# Mutating a nanobody against FAD assembly factor SdhE

SdhE is a small protein from Pseudomonadota that helps attach FAD to succinate dehydrogenase. The nanobody's site on it was a mostly helical surface mixing hydrophobic and charged side chains.

Target sequence: MYSEEDIRRLTWQSRRGMWELDLLFVPFMENHFRDQSVEDQDRFVKLLDCEDQELFLWFMQREKPADPDMERAVTVVLDCVRASKV

Starting nanobody: EVQLVESGGGLVQAGGSLRLSCAASGFTSNTFLEGWYRQAPGKQRVVVASISDSGGLRYPDSVKGRFTISRDNAKNTVYLQMNSLKPEDTAVYYCAKILLGTTGLSYHWGQGTQVTVSS

This is the structural model for those sequences.
């Protein structure tokens, strides 16, 4: 279970310095994270520990994560952010 | 096919101003981010201004207060107004559109326009 304090901390961690990643992760934390299953929440938190260059290649879909949990986490973020842009 | 064309670069004295334009064609409503990047000789390309599809603006501290990004949706054109230019601003400036499509993020770049600031 993630508290509001946890969500504030994770939102700060979502700011990566690559502005493209910030525009994915910060709206995801603000608008979608609370609505995810605990399993998908845990996957996203683990995703935040990955290196920015890895994340970038995955979100560009130039590389596929070897870990299926990370592949799922990437897909969930993209689906949520894409749906919010409609 | 998507295309971006920059214009407005040139040589300017320190303290001067330039306005860059980026005309876009072939893009759809899936634009995620538009921005200006610059690359100085021997350095990595870095962002100097961005505007999100919701209108949010961002600038690094090195240019904040001097550079302004704006968008004219009727002309499908993004601008960078650069004031109080310094020799450190000398670089090739690129506009970019970042799309969020079914296959994730994709970058589309212009050809670049040279900005040279003499002391």
């Amino acid at each position: 279970m993630y508290s509001e304090e946890d969500i504030r901390r994770l939102t700060w961690q979502s700011r990566r310095g690559m502005w493209e990643l910030d525009l994915l992760f910060v709206p995801f934390m603000e608008n979608h994270f609370r609505d995810q299953s605990v399993e998908d929440q845990d996957r996203f938190v683990k995703l935040l520990d990955c290196e920015d260059q890895e994340l970038f290649l995955w979100f560009m879909q130039r590389e596929k994560p070897a870990d299926p949990d990370m592949e799922r986490a990437v897909t969930v973020v993209l689906d949520c952010v894409r749906a919010s842009k409609v | 096919e998507v295309q971006l064309v920059e214009s407005g670069g040139g040589l300017v004295q320190a303290g001067g101003s330039l306005r860059l334009s980026c005309a876009a064609s072939g893009f759809t409503s899936n634009t995620f981010l538009e921005g200006w990047y610059r690359q100085a000789p021997g350095k990595q390309r870095v962002v100097v201004a961005s505007i999100s599809d919701s209108g949010g603006l961002r600038y690094p501290d090195s240019v904040k207060g001097r550079f302004t990004i704006s968008r004219d949706n009727a002309k499908n054109t993004v601008y960078l107004q650069m004031n109080s230019l310094k020799p450190e601003d000398t670089a090739v400036y690129y506009c970019a559109k970042i799309l969020l499509g079914t296959t994730g993020l994709s970058y589309h770049w212009g050809q670049g326009t040279q900005v040279t600031v003499s002391s």

The site included target W19, E20, D22, L23 and L24, the stretch from F59 to Q61, and L78, V81, R82 and K85. Numbering is sequential along each chain, without an antibody scheme. All structures and effects on binding came from computational prediction, and none was measured. Each trial was compared with the working design, the best up to that point.

## Trial 1: L105W

Binder L105 in CDR3 lay against target F59, and their backbones shared a hydrogen bond. With tryptophan, predicted affinity fell. The variant could not be placed reliably, perhaps because the indole was too bulky for this close approach.

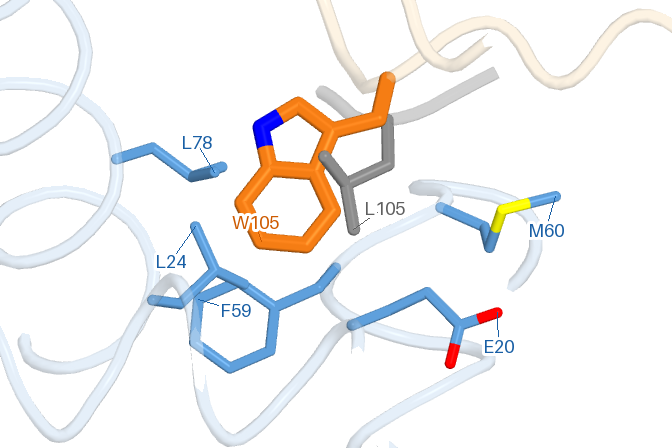
L105W is overlaid on the earlier pose, with the old side chain gray, the new one orange, and target E20, L24, F59, M60 and L78 blue. In every panel, a dashed line is a polar contact in that particular model; the description keeps to bonds found in a majority of the models.

## Trial 2: R58W and T103L

In CDR2, binder R58 rested on target W19 and formed a salt bridge with D22, while CDR3's T103 grazed target M60 and Q61. The pair was predicted to be deleterious. No dependable pose emerged. Removing the charge may have hurt, but neither mutation was tested alone.

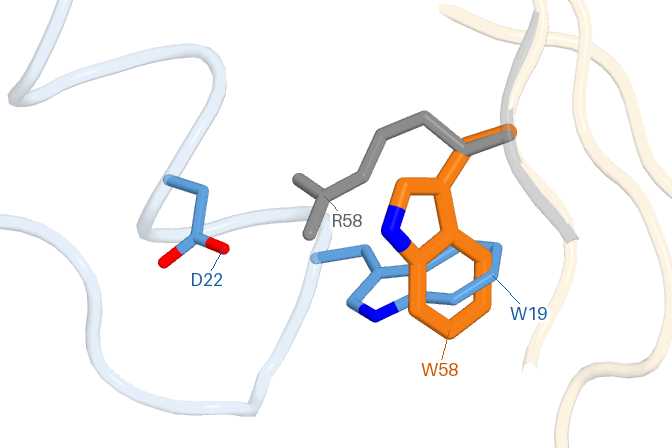
R58W is overlaid on the earlier pose beside target W19 and D22.

## Trial 3: G104Q

Binder G104 in CDR3 only brushed target F59, Q61 and L78. Computed binding went down with glutamine. The variant's placement was uncertain, though the loop may depend on glycine's small size or backbone freedom.

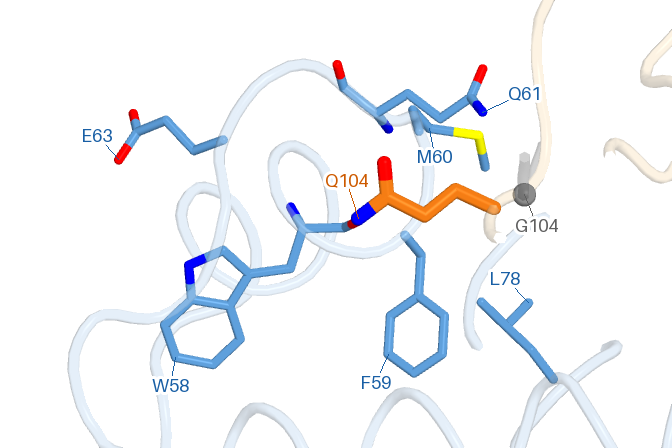
G104Q is shown with target F59, M60, Q61 and L78.

## Trial 4: T102D

Binder T102 in CDR3 had marginal contact with target Q61 and R82. Aspartate was predicted to be neutral and was not kept. It stayed just as peripheral, forming no salt bridge with R82.

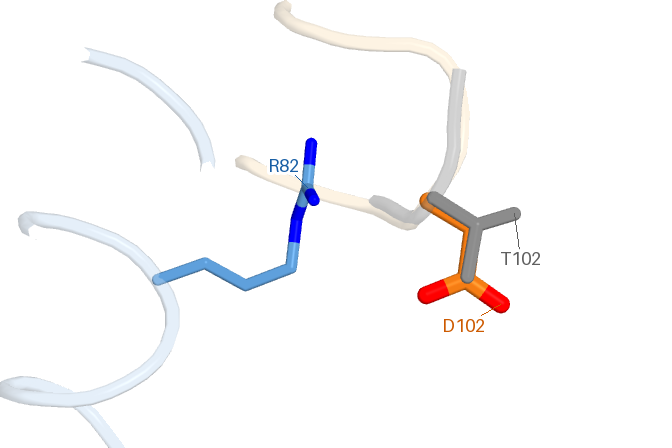
T102D is shown near target R82.

## Trial 5: S50R and I98L

Binder S50 in CDR2 sat against target W19, and I98 in CDR3 scarcely reached target E20. Predicted affinity rose, and both mutations entered the working design.

R50 kept the W19 contact and added a salt bridge to E20, against which L98 now packed. Arginine plausibly suits this spot because its long chain can lie along an indole while its tip meets a carboxylate, though the credit cannot be divided. Binder L33 and S52 also gained contact with W19, while binder R58 lost its bridge to target D22.

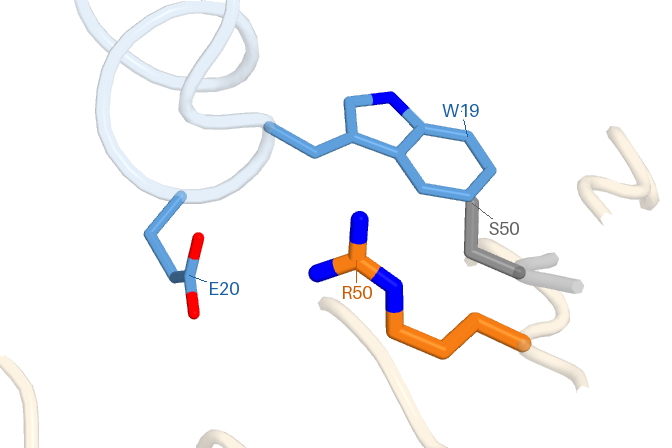
S50R is shown with target W19 and E20.

## Trial 6: R58F

Binder R58 now just leaned on target W19. Phenylalanine left computed binding about level, so arginine stayed. The ring also packed on W19, suggesting that it could substitute when no salt bridge was at stake.

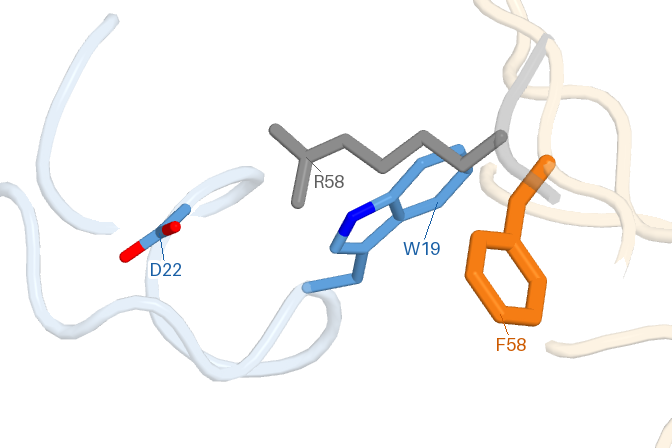
R58F is shown beside target W19 and D22.

## Trial 7: R50Y and S106L

Binder R50 engaged target W19 and E20, while S106 in CDR3 skimmed target M60. The predicted effect was negative. Y50 still touched W19 but offered E20 a hydrogen bond in place of a salt bridge, and L106 found no stable partner. The lost charge pairing is a likely cause, although S106L may have contributed.

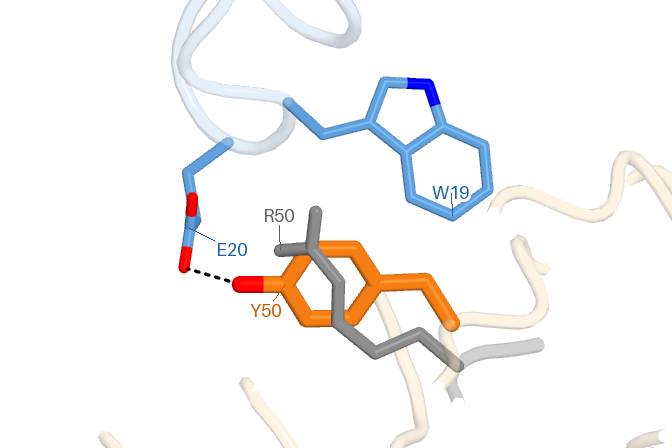
R50Y is shown with target W19 and E20.

## Trial 8: Y107K

Binder Y107 in CDR3 hydrogen-bonded to target E20 and packed against E20 and F56. Lysine was computed to be favorable and was carried forward. K107 made only glancing contact with target M60, while binder S52 picked up target L23. Extra positive charge near E20 might have helped, but the contacts do not explain the gain.

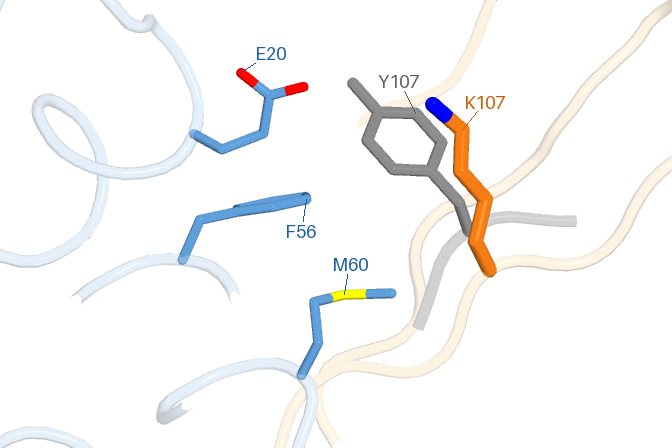
Y107K is shown with target E20, F56 and M60.

## Trial 9: F32M and L100I

Binder F32 in CDR1 covered target L23, L24 and K85, and L100 in CDR3 lay on target V81, R82 and K85. Computed binding went up, and both mutations were kept.

M32 retained the same partners, while I100 additionally reached target L78. Binder L105 gained packing on target L24 and a backbone hydrogen bond to Q61. Isoleucine's branching may fit this helical face better, though the two mutations were not separated here.

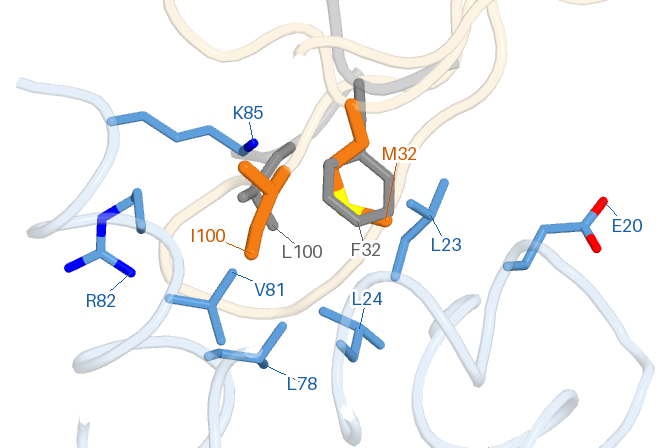
L100I and F32M are shown with target L23, L24, L78, V81, R82 and K85.

## Trial 10: G104Y

Binder G104 still sat at the fringe of target F59, Q61 and L78. Predicted affinity fell sharply with tyrosine. The ring packed against Q61, but binder T103 and L105 both lost hydrogen bonds to that residue. Together with G104Q, this suggested that a large side chain here disturbs the loop.

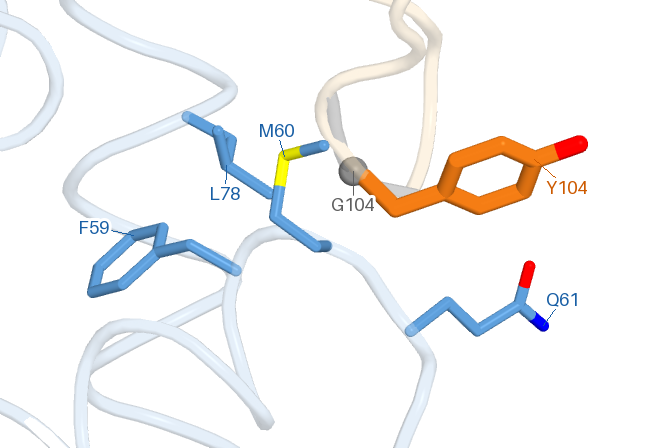
G104Y is shown with target F59, M60, Q61 and L78.

## Trial 11: K107Y

Binder K107 had only a faint contact with target M60. Restoring tyrosine was predicted to be beneficial, and the working design took it back. Y107 hydrogen-bonded to target E20 and packed on E20 and M60, and binder R58 regained its salt bridge to target D22.

The opposite swap had been favored before F32M and L100I arrived, so the preference here probably depended on the surrounding interface.

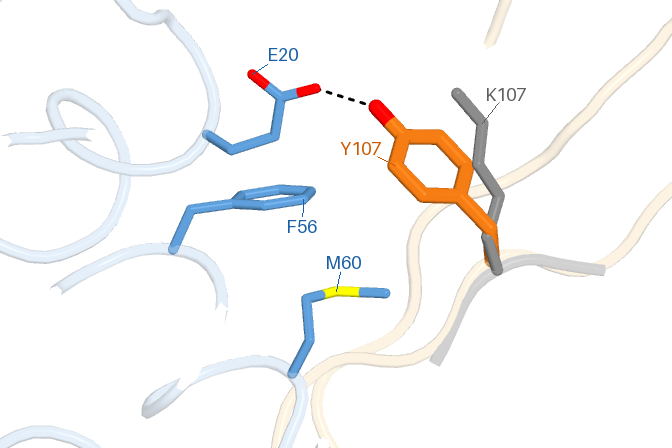
K107Y is shown with target E20, F56 and M60.

## Trial 12: I100L

Binder I100 contacted target L78, V81, R82 and K85. Returning to leucine was computed to be unfavorable. L100 held only V81 and R82. This single mutation supported isoleucine's own contribution, probably through a shape that covered more of the helix.

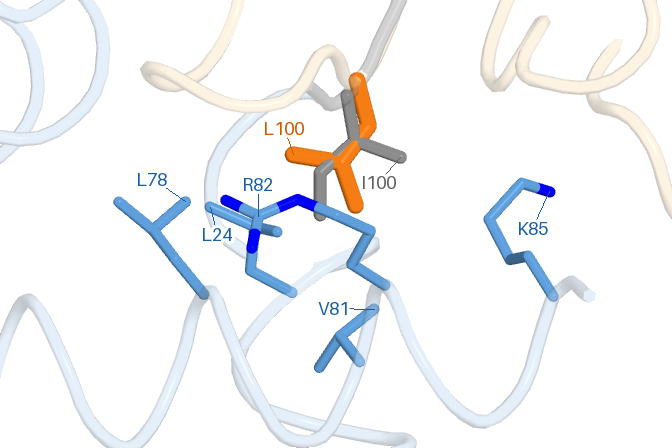
I100L is shown with target L78, V81, R82 and K85.

## Trial 13: M32Y and G56L

Binder M32 nestled against target L23, L24 and K85, while G56 in CDR2 hardly met target W19. The predicted effect was strongly negative. Y32 packed on L23 and L24 and hydrogen-bonded to their backbone but lost K85, and L56 settled on W19. Binder R58 lost its bridge to target D22. Added bulk at either position may have shifted the fit.

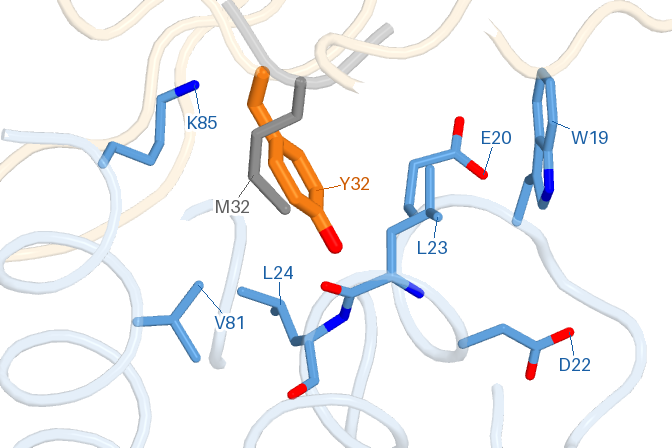
M32Y is shown with target L23, L24, V81 and K85.

## Trial 14: R58S and I100W

Binder R58 engaged target W19 and D22, and I100 spanned target L78, V81, R82 and K85. Computed binding went down steeply. S58 touched W19 without the salt bridge. W100 reached target L24 but lost K85, and binder M32 lost both. The indole may have displaced M32, though the missing charge could also account for the drop.

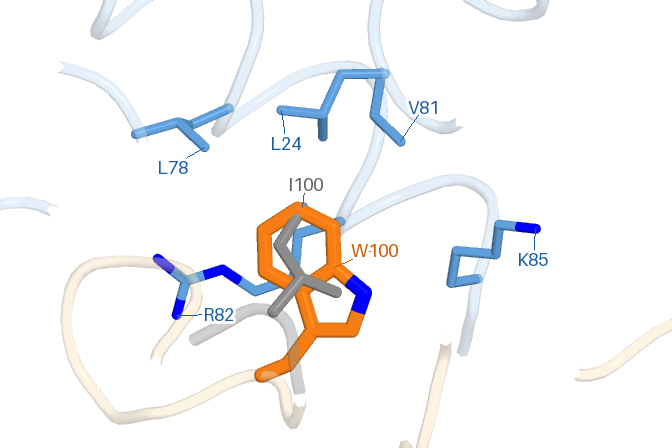
I100W is shown with target L24, L78, V81, R82 and K85.

## Trial 15: L105I

Binder L105 packed against target L24 and F59, still bonding to the F59 backbone. Predicted affinity was essentially unchanged, and leucine remained. I105 kept those interactions and added target F56 and M60, so a wider footprint alone brought no computed benefit.

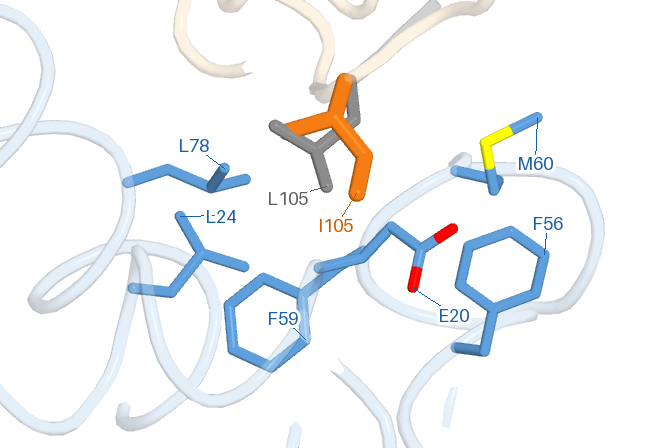
L105I is shown with target L24, F56, F59 and M60.

## Trial 16: M32T and R58I

Binder M32 lay across target L23, L24 and K85, while binder R58 touched target W19 and paired with D22. The combination was predicted to be highly deleterious. T32 only grazed L23 and K85, I58 kept W19 alone, and binder I100 traded target L78 for L24. Threonine's short reach, the lost salt bridge or both probably caused the decline.

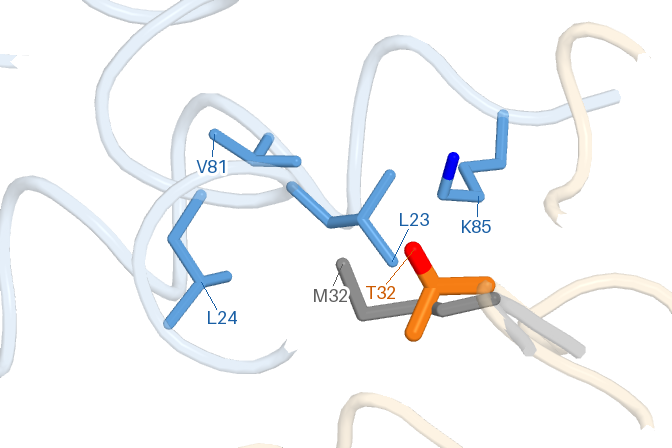
M32T is shown with target L23, L24, V81 and K85.

## The design with F32M, S50R, I98L and L100I

The best design came from trial 11. Its predicted binding was far better than the starting nanobody's, and its interface was modelled with confidence.

Final sequence: EVQLVESGGGLVQAGGSLRLSCAASGFTSNTMLEGWYRQAPGKQRVVVARISDSGGLRYPDSVKGRFTISRDNAKNTVYLQMNSLKPEDTAVYYCAKLLIGTTGLSYHWGQGTQVTVSS

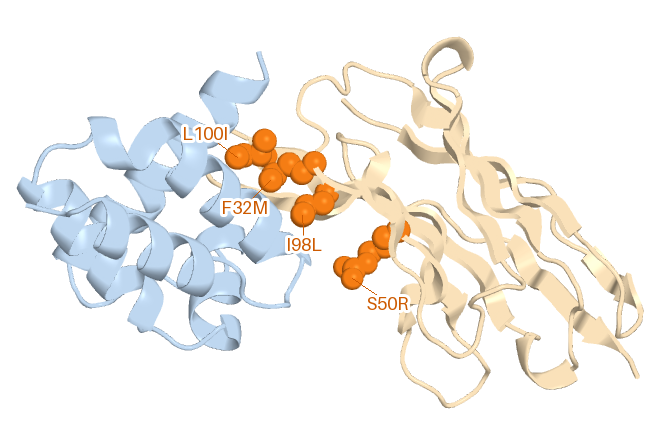
The final complex shows the target in pale blue and the binder in pale orange, with side chains that differ from the start as orange spheres.

## What SdhE wants from a binder

Around target W19, the predictions favored long, positively charged side chains. Binder R50 and R58 both lay on the indole while pairing with target E20 and D22, respectively. Binder L98 and Y107 also packed on E20, although tyrosine's advantage depended on the background.

On the hydrophobic patch, the favored design used medium-sized nonpolar residues: binder M32 on target L23 and L24, and binder I100 along target L78, V81, R82 and K85. Binder D53 supplied an acidic partner for K85. At binder position 105, either leucine or isoleucine preserved the backbone hydrogen bond to target F59.

The predictions favored keeping binder G104 and avoiding tryptophan at 105 and leucine at 100. Less certainly, because the mutations came in pairs, they also argued against tyrosine or threonine at 32, tryptophan at 100, and removing either arginine while it held a salt bridge.